# Editing a nanobody against a putative pterin-4-alpha-carbinolamine dehydratase

The target is a putative pterin-4-alpha-carbinolamine dehydratase from Frankiaceae.

Target sequence: MPTRLDNSAVSTSLEALPGWIGDADRLRLEILVDGDESTAIVDEVMRAADAMDHHPVVEHGPGTTVFTVWTHSAGGVTELDLELARRISAILRSSGVTF

Starting nanobody, numbered sequentially along the chain: QVQLVESGGGLVQAGGSLRLSCAASGRLSSKLAMGWYRQAPGKQRELVAAITSYGGTYYGDFVKGRFTISRGNAKNTVYLQMNSLSVEDTAVYYCAAFKVMIIVRGIASENNVLYWGQGTQVTVSS

The two are predicted to dock like this:
């Protein structure tokens, strides 16, 4: 059973998640990416999410993709969200991004 | 090898505008993102703006709508239109070509830069 983290724990954890922002309510990552590359990244992210049975909300804007993660049953950020964020960052690193 | 050549810098009064240009010479992949960094005296270099090959744009929070990045039709030229300049915009501006097609907001790591320009000075007088 995942436990909701408080703001201090989230803030500390974010120090190890460059590019991710947020608080105890949710974590958010924005990337600038073209449509074809966005589709490929999102597909890979959703496969990782399927493996965890835990999924981000994905939103698209002009040339952007935003990942938002939180645990609905906990009403905020849990260790599952931190792990999903780490996996999303790893996918981006495998695509050549240096954090 | 690829060279990035900036132009358009100079001295401008506060409230004024400048347009920076950057052209790549040599073989630069048109799929790479390009952008602008700046470095004021005594400060760390910071990402000002970036643009992908298909027109997605990123701006540092300090830009606050004053600057616009655009890319030429050949995709090896980028422009930075700078409006409403203030003294705090005084810096050397560097054109950059990134080694990746993806830019993460809030990540200004210079390790993502493949080629740097030599820099062009922008000086804003009060």
């Amino acid at each position: 059973m995942p436990t909701r983290l408080d703001n201090s724990a989230v803030s500390t954890s974010l120090e190890a998640l460059p590019g991710w922002i947020g608080d105890a309510d949710r974590l958010r990552l924005e990337i600038l990416v073209d449509g074809d590359e966005s589709t490929a990244i999102v597909d890979e992210v959703m496969r990782a999410a399927d493996a965890m049975d835990h999924h981000p909300v994905v939103e698209h804007g002009p040339g952007t993709t935003v990942f938002t993660v939180w645990t609905h049953s906990a009403g905020g950020v849990t260790e599952l969200d931190l792990e999903l964020a780490r996996r999303i960052s790893a996918i981006l690193r495998s695509s050549g991004v240096t954090f | 090898q690829v060279q990035l050549v900036e132009s358009g810098g100079g001295l401008v009064q506060a409230g004024g505008s400048l347009r920076l240009s950057c052209a790549a010479s040599g073989r630069l992949s048109s799929k790479l993102a390009m952008g602008w960094y700046r470095q004021a005296p005594g400060k760390q270099r910071e990402l000002v703006a970036a643009i992908t090959s298909y027109g997605g744009t990123y701006y540092g929070d300090f830009v606050k709508g004053r600057f616009t990045i655009s890319r030429g039709n050949a995709k090896n030229t980028v422009y930075l239109q700078m409006n409403s300049l203030s003294v705090e915009d005084t810096a050397v501006y560097y054109c950059a070509a990134f080694k990746v097609m993806i830019i993460v907001r809030g990540i200004a790591s210079e390790n993502n830069v493949l080629y740097w320009g030599q820099g062009t000075q922008v000086t804003v007088s009060s």

All structures and binding effects described here come from calculation, and none is an experimental measurement.

1. What does Ile107Leu do in the binder's CDR3 loop? Predicted affinity falls sharply relative to the template, the best design so far, which for now is the starting nanobody. Ile107 rests against target Pro18, Gly19 and Phe99, whereas the leucine variant cannot be placed reliably on the target. The side chains are equal in size, so the likely issue is shape: isoleucine branches at the beta carbon, next to the backbone, and leucine farther out.

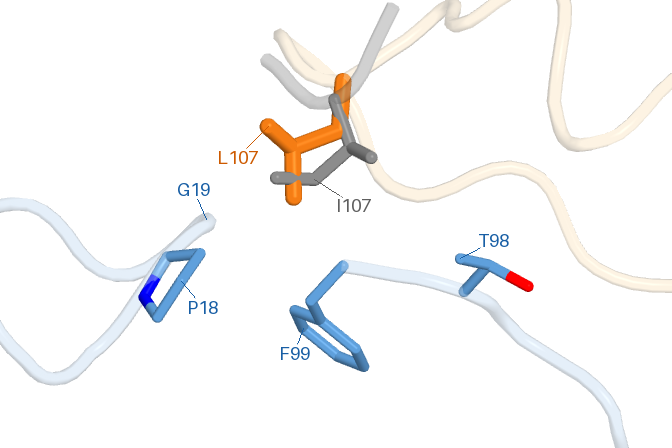
Ile107Leu near target Pro18, Gly19 and Phe99, with the old side chain gray, the new one orange and target residues blue. Throughout, dashed lines are the polar contacts of just the one model drawn; a bond that most other predictions lack is treated as absent in the text.

2. How does Ile102Asn, also in CDR3, fare? It is strongly disfavored by the calculation. Ile102 nestles among target Ile31, Val33, Glu37, Ile41, Leu92 and Val97, and with asparagine no dependable binding arrangement emerges. An amide in this mostly hydrophobic patch would probably give up its hydrogen bonds to water without replacing them.

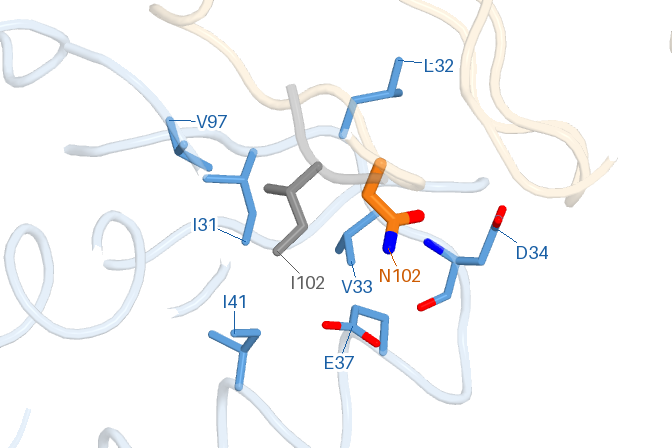
Ile102Asn laid onto the template's pose, among target Ile31, Val33, Glu37, Ile41 and Val97.

3. What happens with Thr52Val/Ile102Leu, which edits CDR2 and CDR3 together? Predicted affinity falls steeply. In the template, binder Thr52 touches target Leu32 and hydrogen-bonds to target Asp34, while the variant's placement is uncertain. Valine lacks threonine's hydroxyl, and leucine may fit the hydrophobic patch less well than isoleucine, but this step cannot separate their effects.

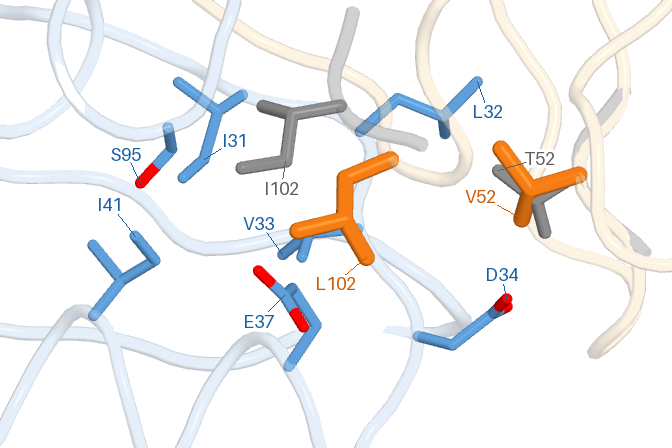
Thr52Val/Ile102Leu overlaid on the template's pose, with target Ile31, Leu32, Val33, Asp34 and Ile41.

4. And Ile102Trp? The calculation strongly disfavors it. Isoleucine's fit against target Ile31, Val33 and Ile41 gives way to a complex too uncertain to interpret. Tryptophan is hydrophobic but probably too bulky, which together with the asparagine result suggests that this patch selects for size as well as nonpolar character.

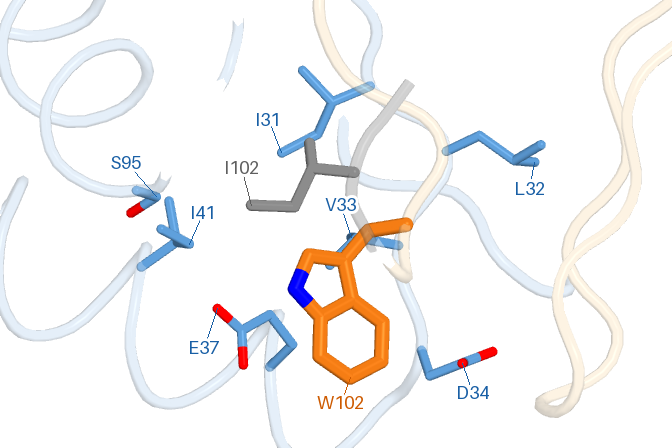
Ile102Trp laid onto the template's pose, beside target Ile31, Val33, Glu37 and Ile41.

5. What follows from Thr52His in CDR2? Predicted affinity falls by a wide margin. Threonine offers target Asp34 a hydroxyl on a short side chain, and the histidine variant has no trustworthy bound position. Histidine can also form hydrogen bonds, but its ring may not fit between target Leu32 and Asp34.

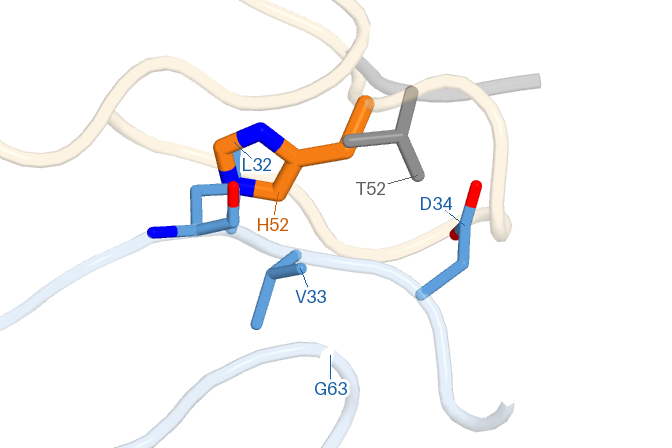
Thr52His superimposed on the template's pose, near target Leu32, Val33 and Asp34.

6. How does CDR2 respond to Gly56Asp? The edit is heavily disfavored by the calculation. Gly56 only grazes target Leu32 and Gly63, and the variant cannot be positioned with confidence. A side chain here might crowd the target, bring negative charge too near its Asp34, or strain a turn that needs glycine; the contacts do not settle which.

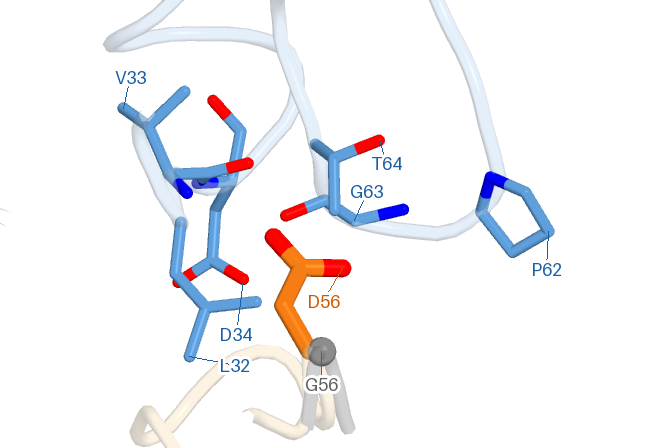
Gly56Asp laid onto the template's pose, near target Leu32, Asp34 and Gly63.

7. Back in CDR3, what does Ile103His do? Predicted affinity falls far below the template's. Ile103 lies against target Leu32 and hydrogen-bonds to it backbone to backbone, as neighboring strands do in a sheet. With histidine, no reliable complex is found. A nonpolar, beta-branched residue plausibly supports this pairing better, since it favors an extended chain.

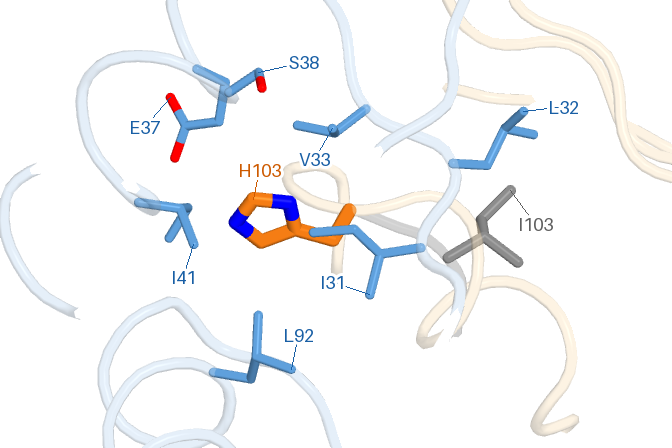
Ile103His overlaid on the template's pose, with target Ile31, Leu32 and Val33.

8. What about Ile107Val? Predicted affinity is essentially unchanged, and the starting design remains the template. Valine still meets target Pro18 and Phe99 but no longer reaches Gly19. Set beside the leucine result, this suggests that beta branching matters more here than the extra carbon.

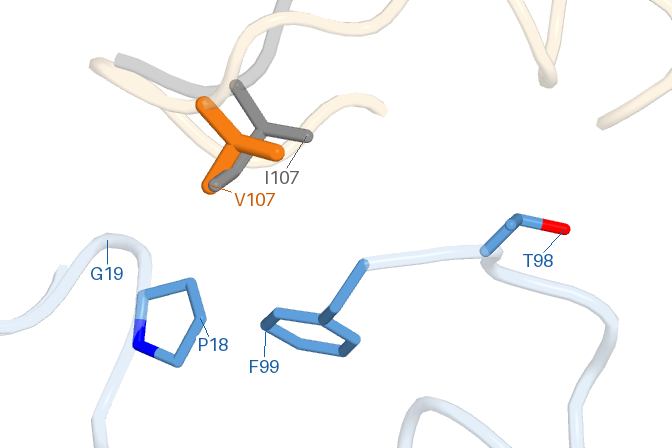
Ile107Val beside target Pro18, Gly19 and Phe99.

9. What is the effect of Tyr54Asn in CDR2? Predicted affinity rises, and this variant becomes the template. Tyrosine simply leans on target Asp34, while asparagine keeps that contact and adds a hydrogen bond from its backbone. Binder Ser53 now bonds to Asp34 through its backbone instead of its side chain, and binder Ile103 loses its packing against target Leu32. A smaller residue may let the loop turn its backbone NH groups toward the carboxylate.

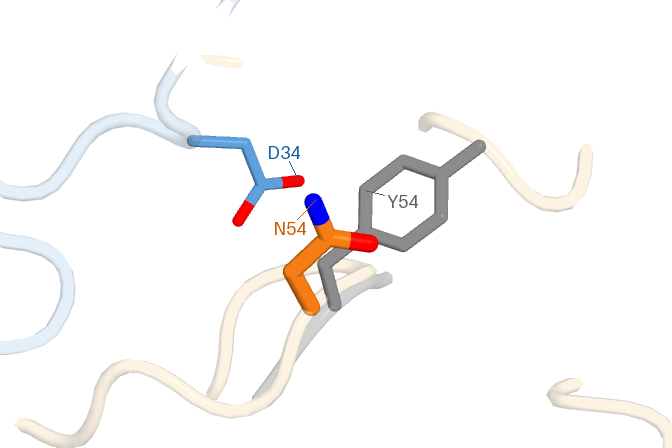
Tyr54Asn next to target Asp34.

10. With Asn54 in the binder, how does Thr52Tyr fare? The calculation disfavors it strongly. Threonine sits by target Asp34, but the tyrosine variant yields no convincing bound structure. As with histidine, the ring is probably too large, and tyrosine's hydroxyl lies too far from the backbone to stand in for threonine's.

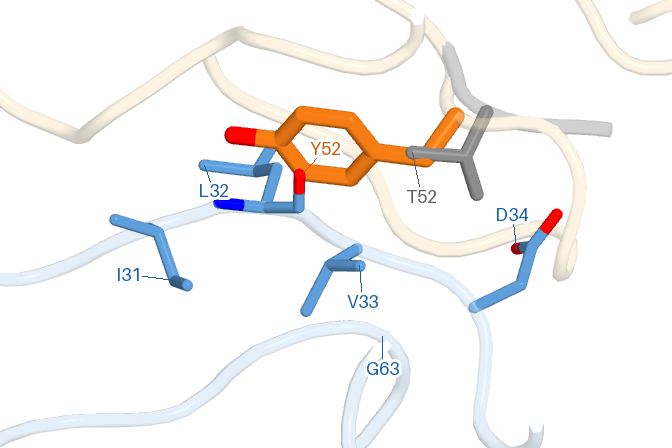
Thr52Tyr laid onto the template's pose, near target Leu32, Asp34 and Gly63.

11. What does Asn54Ser bring? It is favored by the calculation and is carried forward. Serine keeps the backbone hydrogen bond to target Asp34 and adds one through its hydroxyl. The binder also shifts on the target: its Thr52 moves its packing from target Leu32 to Asp34, its Ser53 regains a side-chain bond to Asp34, and its Tyr58 reaches target Thr64. Binder Val100 and Met101 leave target Gly96 and Glu37, respectively. Richer hydrogen bonding around the carboxylate seems to outweigh those losses.

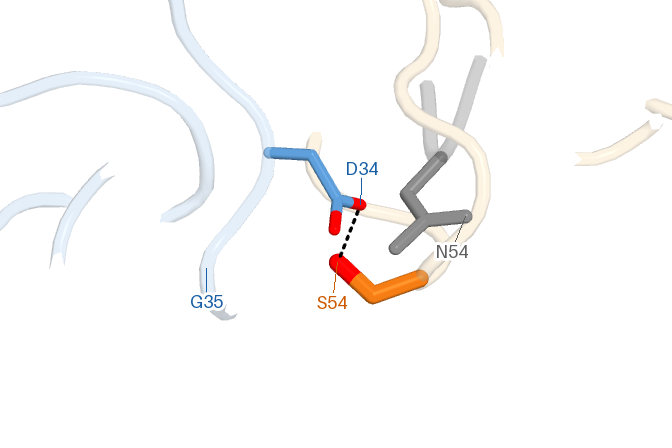
Asn54Ser beside target Asp34 and Gly35.

12. How does Ser54His/Asn112His, spanning CDR2 and CDR3, compare? Predicted affinity falls sharply. His54 touches target Asp34 without serine's hydrogen bonds. His112 keeps asparagine's contact with target Val97 and its bond to the backbone of target Thr98, but no longer packs against Thr98. Either loss could contribute, so neither edit takes the blame alone.

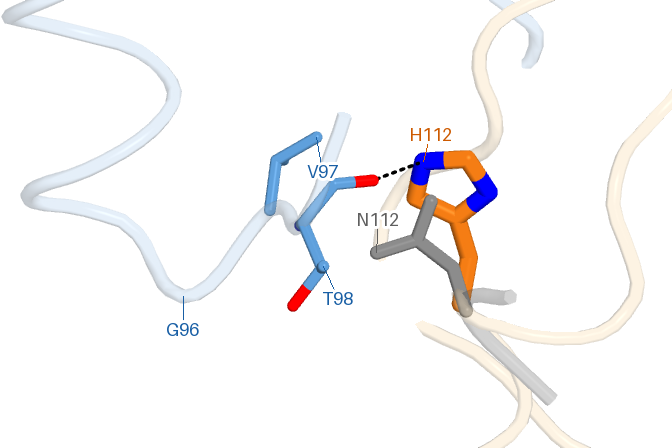
The Asn112His edit near target Gly96, Val97 and Thr98.

13. What does Asn112Asp do by itself? It is strongly disfavored by the calculation. Aspartate retains the contact with target Val97 and the bond to the Thr98 backbone but, like histidine, loses the packing against Thr98. So small a change hardly explains so large an effect, though placing a charge at the interface may add a cost.

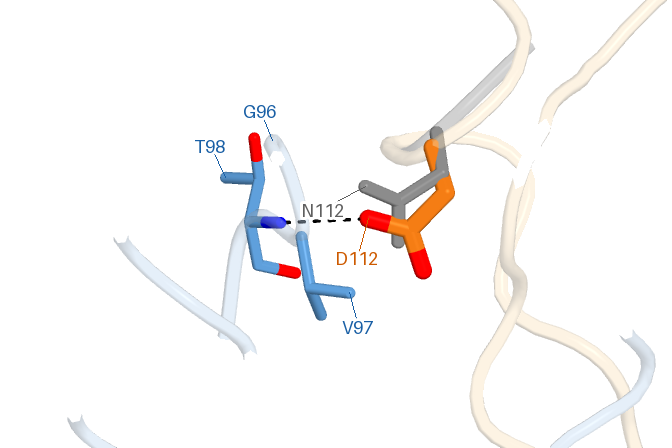
Asn112Asp beside target Gly96, Val97 and Thr98.

14. What happens with Val100Leu in CDR3? Predicted affinity falls, though less drastically. In the current template, Val100 sits against target Ile31, Val33 and Val97, whereas leucine meets Gly96 and Val97 and the binder shifts. Binder Met101 and Ile102 gain contacts with target Glu37 and Val33, binder Thr52 trades packing on target Asp34 for Leu32, and binder Tyr58 and Phe98 lose target Thr64 and Leu32. The longer side chain apparently fits poorly where valine sits.

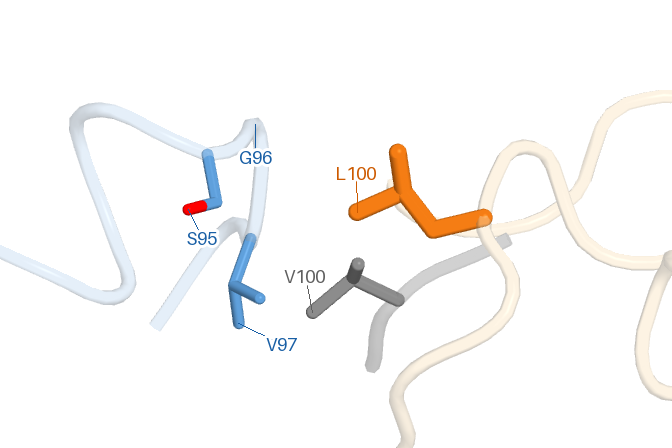
Val100Leu near target Ser95, Gly96 and Val97, with the old binder laid onto the new pose.

15. And Met101Asp, next along the loop? The calculation heavily disfavors it. In this template Met101 packs against target Leu32 and pairs with its backbone, the role binder Ile103 has in the starting design, so CDR3 now lies two residues out of its original register. The aspartate variant has no credible placement. A short, charged side chain probably suits neither the strand pairing nor the neighboring leucine.

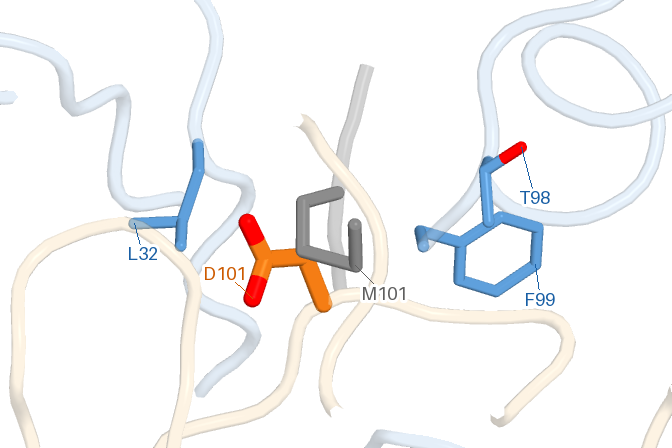
Met101Asp with target Leu32, Thr98 and Phe99.

16. What does Ala33Asn do in the binder's CDR1? Predicted affinity rises, and the edit joins the template. Alanine makes no consistent contact, and asparagine only brushes target Val33 and Asp34, while binder Asn112 loses its packing against target Thr98. These contacts do not account for the gain; an indirect effect on the nearby loops is possible.

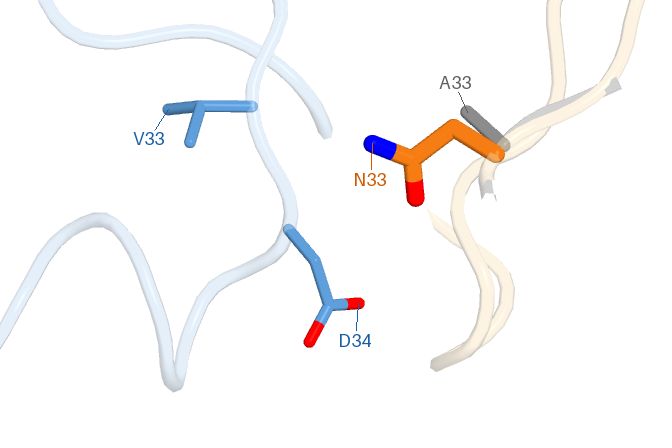
Ala33Asn near target Val33 and Asp34.

17. How does Ser53Lys/Met101Ile fare? The pair is favored by the calculation, and both edits are kept. Lys53 gives up serine's hydrogen bonds to target Asp34, lies along Asp34 and Asp36, and forms a salt bridge with target Glu37. Ile101 preserves methionine's packing and backbone pairing with target Leu32, and binder Asn112 gains packing against target Val97 and Thr98. Lysine suits an acidic surface and isoleucine suits a strand, but neither edit is tested alone.

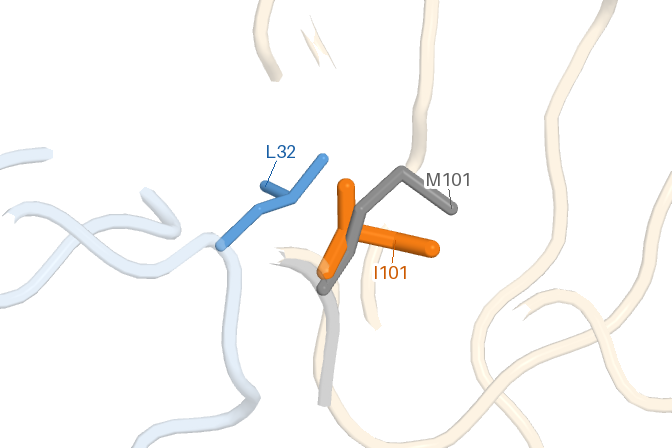
The Met101Ile edit against target Leu32.

18. What is the result of Ile103Lys in CDR3? Predicted affinity falls steeply, and the template stands. Ile103 now pairs with the backbone of target Glu30 and rests on both Glu30 and Leu32. Lysine keeps the Glu30 contacts and adds a salt bridge there, but leaves Leu32. Packing also disappears between binder Tyr58 and target Thr64, and between binder Asn112 and target Val97 and Thr98. The new charge pair seems too little to repay those losses.

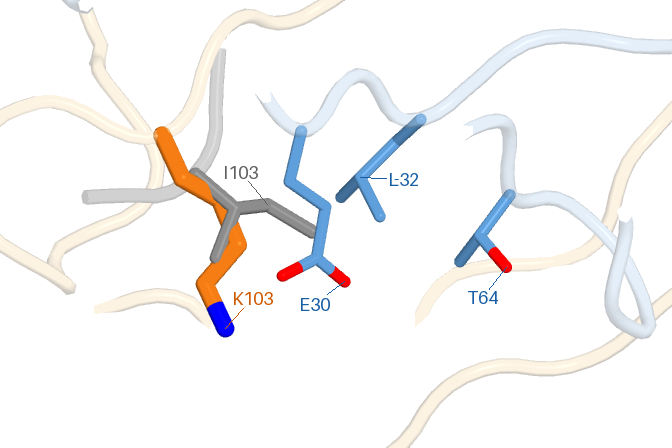
Ile103Lys beside target Glu30, Leu32 and Thr64.

The best design overall is the template from step 17. It carries Ala33Asn/Ser53Lys/Tyr54Ser/Met101Ile relative to the start, its predicted affinity is far higher, and its interface is modelled with confidence.

Final sequence: QVQLVESGGGLVQAGGSLRLSCAASGRLSSKLNMGWYRQAPGKQRELVAAITKSGGTYYGDFVKGRFTISRGNAKNTVYLQMNSLSVEDTAVYYCAAFKVIIIVRGIASENNVLYWGQGTQVTVSS

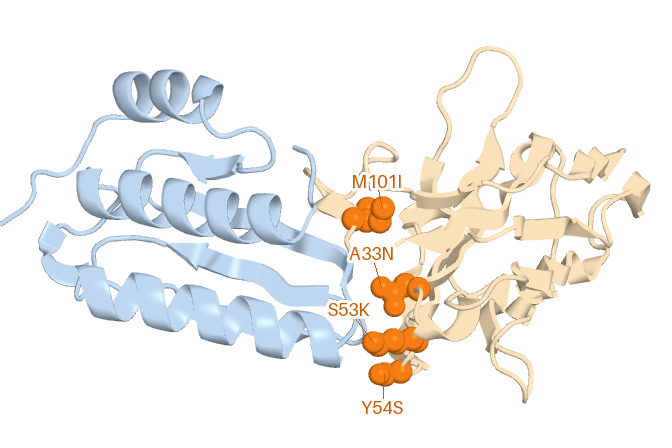
The whole final complex, with the target pale blue, the binder pale orange and the side chains that differ from the start as orange spheres.

What, then, does this target want from a binder? The predictions favor a CDR3 that runs alongside the target's strand, with binder Ile101 and Ile103 pairing with the backbones of target Leu32 and Glu30. Nonpolar, beta-branched side chains suit this stretch: binder Val100 covers target Ile31, Val33 and Val97, and binder Ile102 meets target Val97 and Phe99. Binder Ala50, Tyr58 and Phe98 gather around target Leu32, while a neutral Asn112 in the binder holds the backbone of target Thr98.

In CDR2, the predictions favor small hydroxyl-bearing residues at positions 52 and 54 that hydrogen-bond to target Asp34. Binder Lys53, reaching target Glu37, is favored in combination with binder Ile101, and Asn33 in CDR1 is favored for reasons that remain unclear.

The calculations argue against rings at binder positions 52 and 54, aspartate at 56, 101 or 112, polar or oversized residues at 102 and 103, and even leucine at 100 or 107. They also suggest that a new salt bridge is a poor trade when it costs hydrophobic packing along the strand.